# Fitting a nanobody to a DUF4911 protein

This site on a DUF4911 domain-containing protein from Leptotrichiaceae posed a mixed chemical problem. Leucines, isoleucine and tyrosines lay among acidic and basic side chains, so a binder had to cover greasy surface without stranding the neighboring charges.

Target sequence: MIDYEYIIKIDRKDIDIMNKITEAYEGIGNIRTLSASEGLVKILTNKYFLNDVDLMLEKIRKVFKINVEVLSIKKWEGEI

Starting nanobody (VHH): EVQLLESGGGEVQPGGSLRLSCAASGFPFSRYRMSWYRQAPGKQREWVSIIFVIGYTQYAESVKGRFTISRDNAKNTLYLQMSSLRAEDTAVYYCARNNGYGGFDGDEDDYDYWGQGTLVTVKP

Structure prediction before any mutation:
């Protein structure tokens, strides 16, 4: 039931808190760190939770003052 | 009551520019993804562009590099800046609200409210 991936860049100092915040929104998506040194993470989700992910990211920007840069949102191909 | 009202259409020469607006009311505009669609005479309505709540944008291949979608949440307004217009861009342009699901790849079932449209005519 994973349909979409977000690729996100943040400051590397914010990786741990980003992961914790996303995990606290249990059930809307799975976060994975792609590169800690580059501040790259991805969030895997489905079509039913895309809006919830968007709202969570806006709250992360406004409340936690984390510079969230969304690099891409695409259908997840399931590729290795 | 949800309302979407497009404006800014008109006639333009090839290579010209137009800016379309969509005034939204009756819902919390900033919490919704929004798209532009268009329908040329005798054709199926086609997806043009989407803007996400978080500001991320995507475009149909036919308009990439020429059209820019944007939004002003303080004014509850969606925009489409069109440039380098061509005859094939002649269509009625519609503003559409995403229902909270998807909104990628032009699935009209993901949109629950539509404006009445504004006509753009690119002269031959």
């Amino acid at each position: 039931m994973i349909d979409y991936e977000y690729i996100i860049k943040i400051d590397r100092k914010d990786i741990d808190i980003m992961n914790k915040i996303t995990e606290a929104y249990e059930g809307i998506g799975n976060i994975r760190t792609l590169s800690a040194s580059e501040g790259l993470v991805k969030i895997l989700t489905n079509k039913y939770f895309l809006n919830d992910v968007d709202l969570m990211l806006e709250k992360i920007r406004k409340v936690f003052k984390i510079n969230v840069e969304v690099l891409s949102i695409k259908k997840w191909e399931g590729e290795i | 009551e949800v309302q979407l009202l497009e404006s800014g259409g008109g006639e333009v020469q090839p290579g010209g520019s137009l800016r379309l607006s969509c005034a939204a009311s009756g819902f919390p505009f900033s919490r919704y993804r929004m798209s532009w669609y268009r329908q040329a005479p005798g054709k199926q309505r086609e997806w043009v562009s989407i803007i996400f709540v978080i500001g991320y944008t995507q475009y149909a291949e036919s308009v990439k590099g020429r059209f820019t979608i944007s939004r002003d949440n303080a004014k509850n307004t969606l925009y489409l800046q069109m440039s380098s217009l061509r005859a094939e861009d002649t269509a009625v342009y519609y503003c559409a609200r995403n229902n909270g699901y998807g909104g990628f790849d032009g699935d009209e079932d993901d949109y629950d409210y539509w404006g009445q449209g504004t006509l753009v005519t690119v002269k031959p």

Nothing was measured in a lab: a model predicted the structures and judged each mutation's effect. Numbering runs sequentially along each chain, not by an antibody scheme.

Initially, the binder's CDR1 met the target helix around Leu50 to Leu55, CDR2 spanned that helix and the strand around Ile73, and CDR3 reached target Tyr4, Lys47, Tyr48 and Lys75. All mutations were in the binder, each set made on the best design so far, called the reference.

## Design 1: Arg31→Ser, Gln58→Met, Gly102→Glu

These mutations came out behind the starting reference in the prediction. Ser31 only grazed target Leu55, and Met58 lost glutamine's hydrogen bond to the target Ile73 backbone. Glu102 traded a backbone hydrogen bond with target Lys47 for a salt bridge, apparently too little compensation.

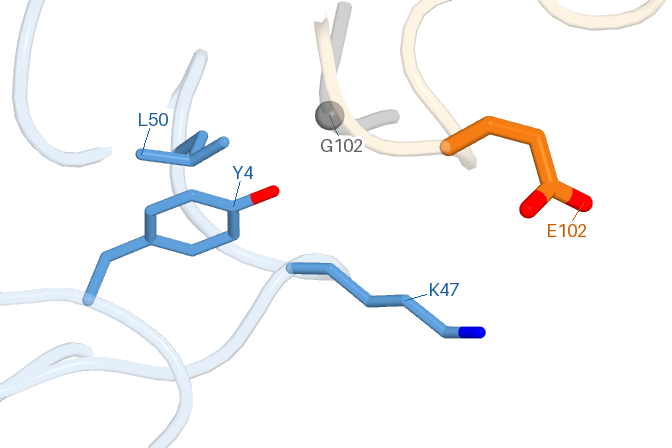
Gly102→Glu is shown with target Tyr4, Lys47 and Leu50 (old residue gray, new orange, target blue). Only one of the repeated predictions is pictured each time, with dashes for its possible hydrogen bonds; the description keeps to bonds found in a majority of the models.

## Design 2: Phe52→His, Ile54→Asp, Phe104→Met

The modelled interface deteriorated sharply, leaving no reliable placement of the binder. Binder Ile54 had packed among target Tyr6, Asp54, Leu57, Glu58 and Val70. A carboxylate probably suited that greasy, acid-lined patch poorly, though the other mutations may have contributed.

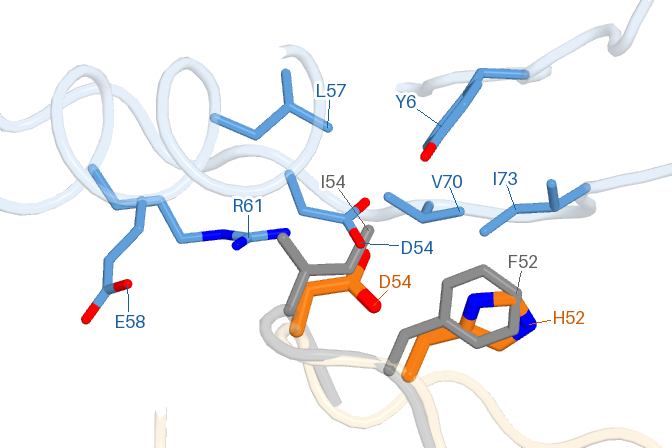
Ile54→Asp and Phe52→His are shown with target Tyr6, Asp54, Glu58 and Ile73.

## Design 3: Phe52→Leu

Leucine at this CDR2 position was disfavored by the calculation. It rested against target Asp54 instead of Ile73, and binder Gln58 lost its hydrogen bond to that isoleucine's backbone. The smaller side chain seemingly could not reach the strand.

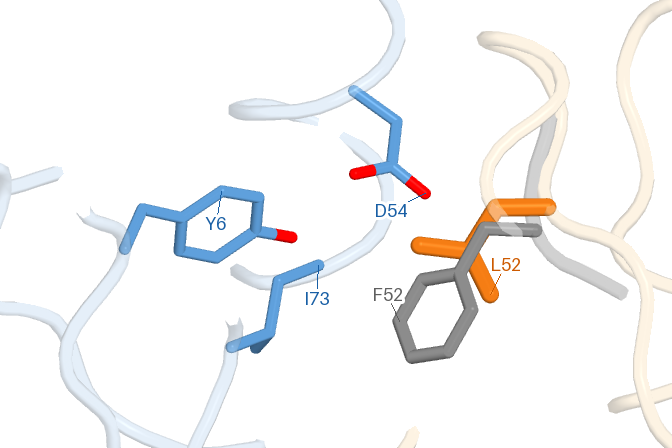
Phe52→Leu appears with target Tyr6, Asp54 and Ile73.

## Design 4: Gly102→Ile

This CDR3 mutation also fell behind in the prediction. The backbone hydrogen bond to target Lys47 disappeared, as did the packing of binder Tyr101 on target Tyr48 and binder Arg31 on target Leu55. Glycine may have allowed a loop shape that isoleucine, like glutamate earlier, resisted.

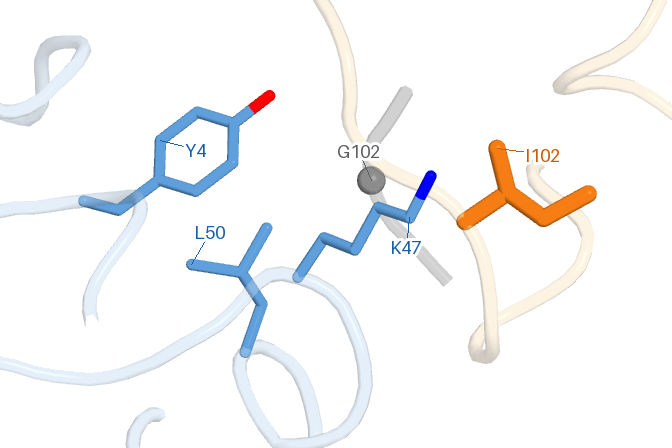
Gly102→Ile appears with target Tyr4, Lys47 and Leu50.

## Design 5: Phe52→Met, Gly102→Arg, Phe104→Asn

The calculation strongly disfavored this trio and could not settle on a binding mode. Both phenylalanines had touched target Ile73, and the glycine had bonded to target Lys47, so several supports probably went at once.

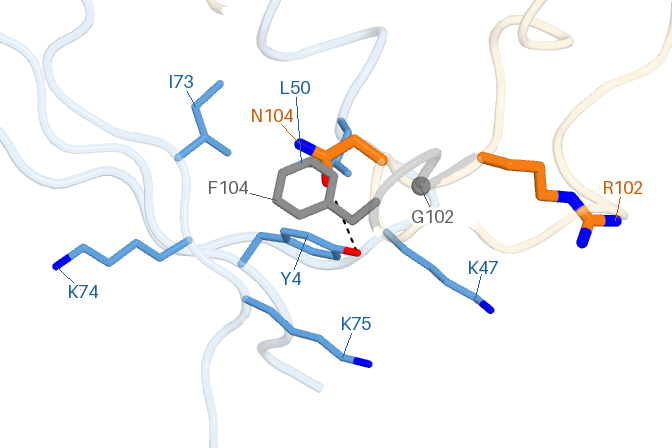
Phe104→Asn and Gly102→Arg are drawn with target Tyr4, Lys47, Ile73 and Lys74.

## Design 6: Arg31→Tyr, Arg33→His, Tyr56→Leu

This design came out far behind, with a predicted pose too uncertain to interpret. Binder Arg33 had bonded to target Leu50 and Asp54, while binder Tyr56 had lain along the target strand, hydrogen bonding to Ile73. Shorter replacements plausibly missed those partners, but neither was tested alone.

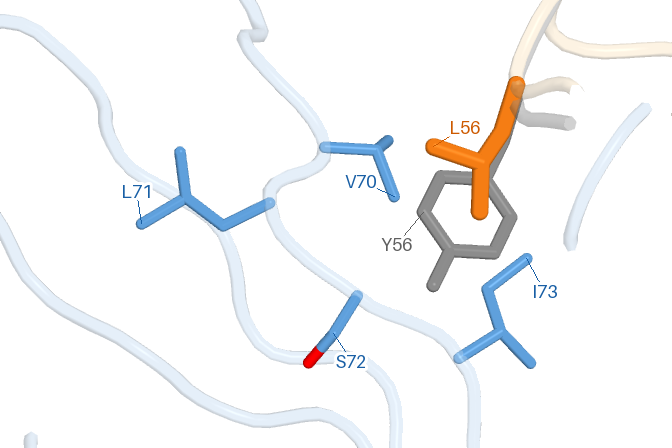
Tyr56→Leu is drawn with target Val70, Leu71, Ser72 and Ile73.

## Design 7: Pro28→Lys, Arg31→Thr, Tyr101→Phe

The prediction was essentially unchanged, so the reference stayed. Binder position 28 made no lasting contact either way. Thr31 still covered target Leu55 and Phe101 still met target Tyr48, preserving the original packing.

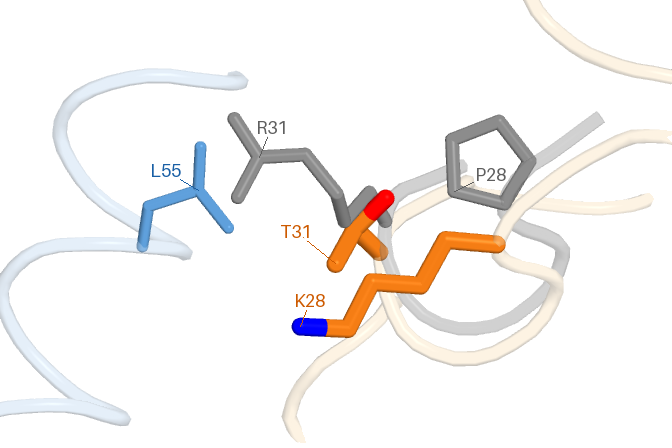
Arg31→Thr and Pro28→Lys are shown with target Leu55.

## Design 8: Arg31→Leu, Val53→Ala, Tyr101→His

Here the modelled interface deteriorated badly, and no dependable pose emerged. Alanine offered less surface than valine to target Asp54, and histidine gave target Tyr48 a smaller, more polar partner. Either could have mattered, as could the leucine.

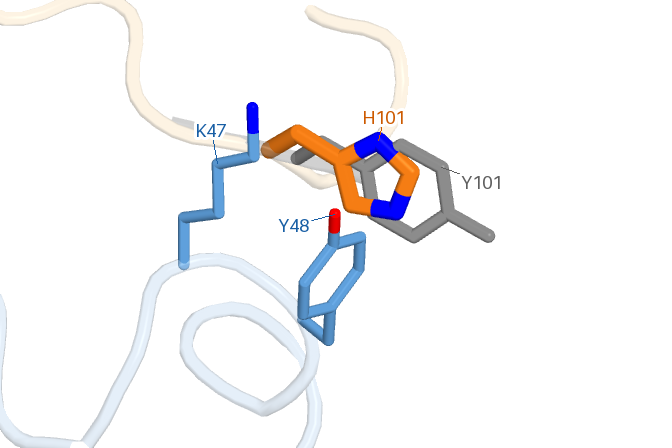
Tyr101→His is shown with target Lys47 and Tyr48.

## Design 9: Phe104→Trp, Asp105→Trp, Asp110→Gln

These CDR3 mutations were disfavored by the calculation. Trp104 reached target Tyr4 and Lys75, and Trp105 lay against target Tyr4 and Ile73. However, the aspartates' salt bridges to target Lys75 and Lys47 vanished, and the extra aromatic surface apparently did not repay that.

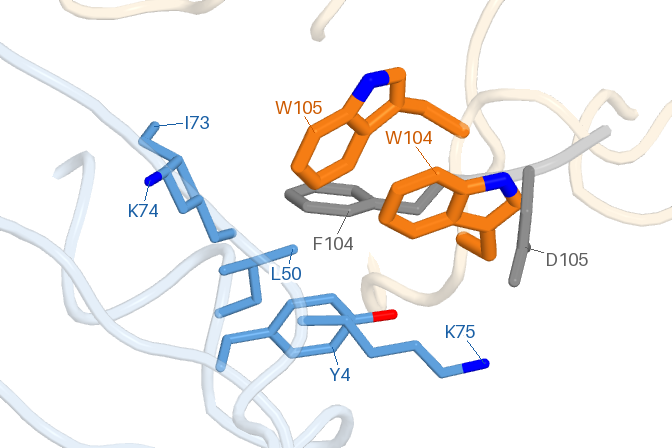
Phe104→Trp and Asp105→Trp appear with target Tyr4, Ile73 and Lys75.

## Design 10: Tyr101→Phe

On its own, this mutation tied with the reference in the prediction and was not kept. The ring still contacted target Tyr48, suggesting that the hydroxyl was dispensable. Binder Arg33 lost its salt bridge to target Asp54 without evident cost.

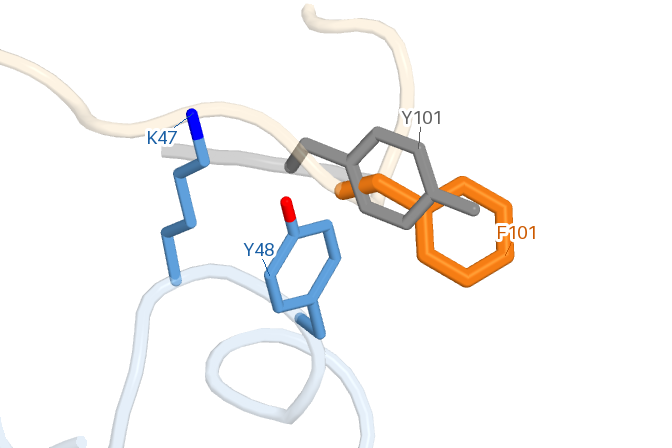
Tyr101→Phe appears with target Lys47 and Tyr48.

## Design 11: Arg31→Tyr

The modelled interface held level, and the reference stood. Tyrosine leaned on target Leu55 as arginine and threonine had, so charge seemed unnecessary here. That made the mutations at binder positions 33 and 56 the likelier culprits in design 6.

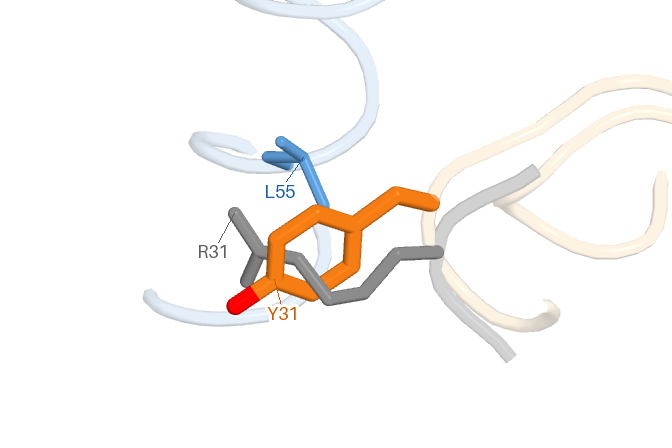
Arg31→Tyr is drawn with target Leu55.

## Design 12: Phe52→Trp, Val53→Ile, Gly100→Ser

The modelled interface improved, and this design became the reference. Trp52 kept target Ile73 and added Tyr6, Leu50 and Asp54, bridging strands and helix. Ile53 extended to target Leu55 and Glu58, its backbone hydrogen bonding to target Asp54, while Ser100 settled against target Asn51.

Binder Arg31 and Arg33 also gained hydrogen bonds to Asn51, although the Arg33 salt bridge and binder Tyr56's hydrogen bond were lost. Fuller packing along the helix probably outweighed those losses, but no single mutation could be credited.

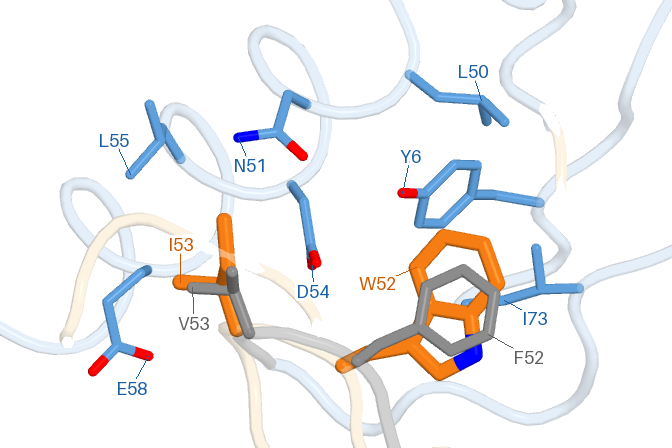
Val53→Ile and Phe52→Trp are drawn with target Tyr6, Leu50, Asp54, Leu55, Glu58 and Ile73.

## Design 13: Trp52→Phe, Gln58→Tyr, Tyr101→Phe

The prediction put this combination behind the new reference. Phe52 touched only target Ile73, and Tyr58 lost the hydrogen bond to that residue's backbone. Since Tyr101→Phe had been neutral earlier, the CDR2 mutations were the likelier cause.

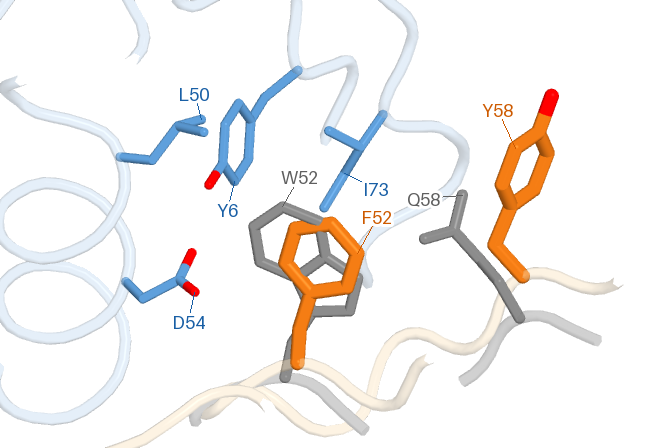
Trp52→Phe and Gln58→Tyr are shown with target Tyr6, Leu50, Asp54 and Ile73.

## Design 14: Ile53→Val, Tyr101→Phe, Asp105→Trp

The calculation disfavored this set too. Val53 gave up target Leu55, Glu58 and the hydrogen bond to target Asp54. Trp105 merely brushed target Lys75, where aspartate had formed a salt bridge. Lost packing, lost charge pairing or both could explain the result.

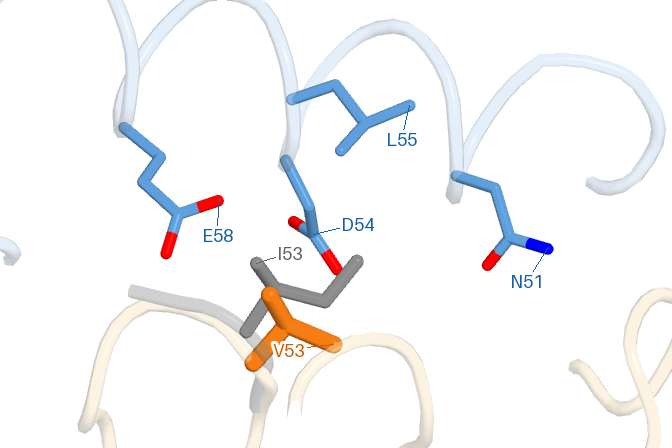
Ile53→Val is shown with target Asn51, Asp54, Leu55 and Glu58.

## Design 15: Ser100→Phe

Phenylalanine came out ahead in the prediction and was carried forward into the reference. Serine had contacted only target Asn51, whereas the ring also covered target Asp52 and Leu55. This lone CDR3 mutation probably helped by burying more of the helix face.

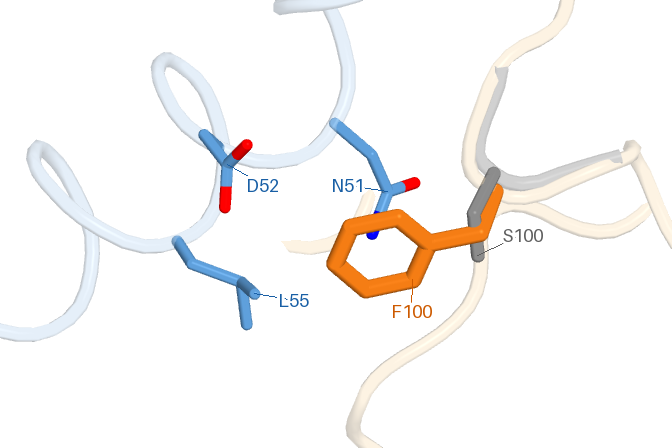
Ser100→Phe appears with target Asn51, Asp52 and Leu55.

## Design 16: Tyr101→Lys

With lysine here, the modelled interface deteriorated severely. Packing against target Tyr48 disappeared, leaving a glancing contact with target Lys47, and binder Arg31 and Ile53 lost backbone hydrogen bonds to the helix. Removing the ring and bringing like charges together were both plausible penalties.

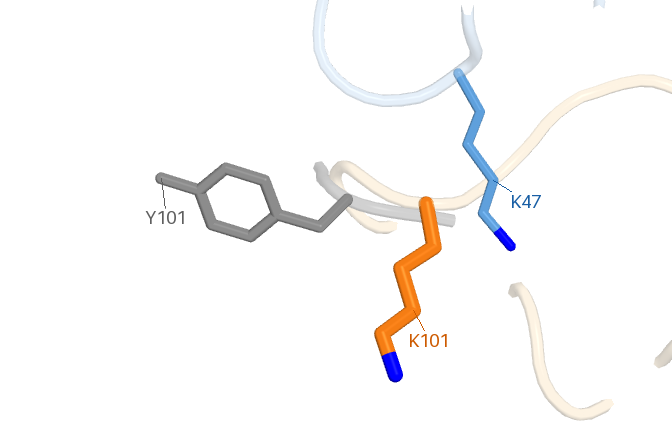
Tyr101→Lys appears with target Lys47, the old binder overlaid on the new pose.

## Design 17: Ile54→Tyr

This CDR2 mutation landed far behind in the prediction. Tyrosine hydrogen bonded to target Asp54, but lost the packing on target Leu57 and the backbone bond to target Arg61. Binder Trp52 also lost its packing on target Leu50 and Asp54. Despite new polar contacts elsewhere, the bulky ring seemed to disturb the loop's fit.

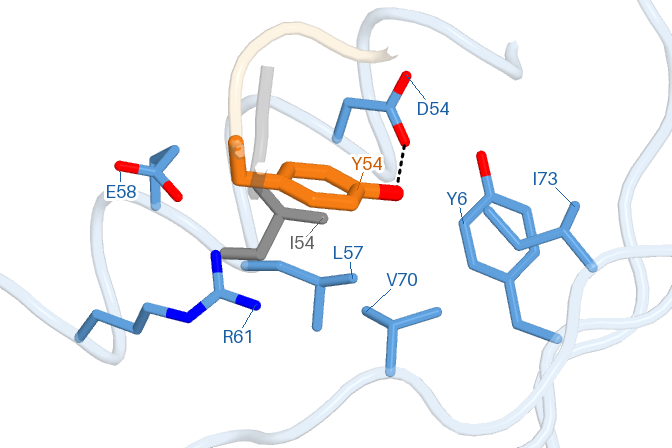
Ile54→Tyr is drawn with target Asp54, Leu57, Glu58, Arg61 and Val70.

## Design 18: Phe104→Met

Methionine was disfavored by the calculation. Packing on target Tyr4 gave way to a backbone hydrogen bond, and a salt bridge from binder Asp110 to target Lys47 did not compensate. A flexible chain may have matched the tyrosine less well than a phenyl ring.

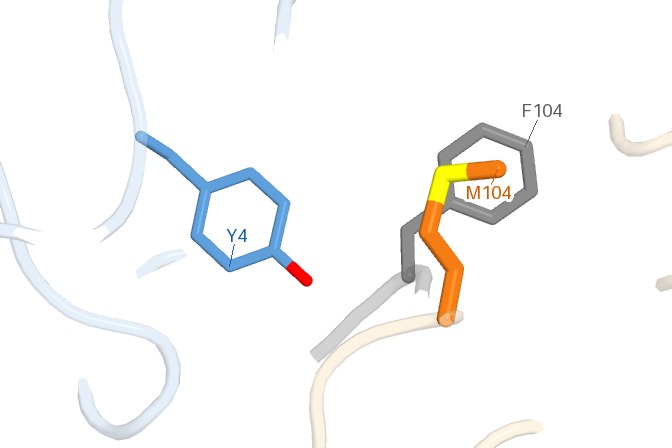
Phe104→Met is drawn with target Tyr4.

## The resulting nanobody: Phe52→Trp, Val53→Ile, Gly100→Phe

Design 15 was the best overall and came out far ahead of the start in the prediction, although confidence in its modelled interface was only moderate.

Final sequence: EVQLLESGGGEVQPGGSLRLSCAASGFPFSRYRMSWYRQAPGKQREWVSIIWIIGYTQYAESVKGRFTISRDNAKNTLYLQMSSLRAEDTAVYYCARNNFYGGFDGDEDDYDYWGQGTLVTVKP

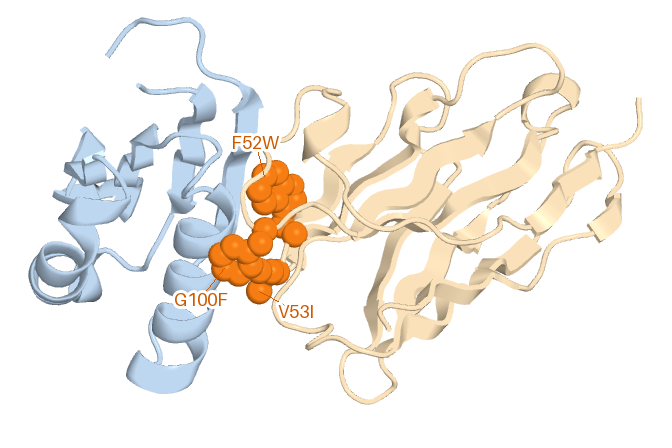
The whole final complex is shown with the target pale blue, the binder pale orange and side chains differing from the start as orange spheres.

## What this target wanted from a binder

The predictions favored a closely fitted hydrophobic CDR2: Trp52 spanning the target's helix and strands, Ile53 along the helix, and Ile54 against target Leu57 and Val70. Binder Tyr56 and Gln58 held the strand, while Arg33 hydrogen bonded to target Asn51. In CDR3, they favored Phe100 over the helix, tyrosine or phenylalanine at 101 against target Tyr48, glycine at 102, Phe104 against target Tyr4, and probably an acid at 105 for target Lys75. Binder position 31 tolerated arginine, threonine or tyrosine against target Leu55.

The calculations argued against leucine at binder position 52, tyrosine at 54, lysine at 101, isoleucine at 102 and methionine at 104. An acid at binder position 54 was also suspect, though tested only in combination. Overall, they favored broader packing with backbone hydrogen bonds, and new salt bridges did not rescue designs that gave that packing up.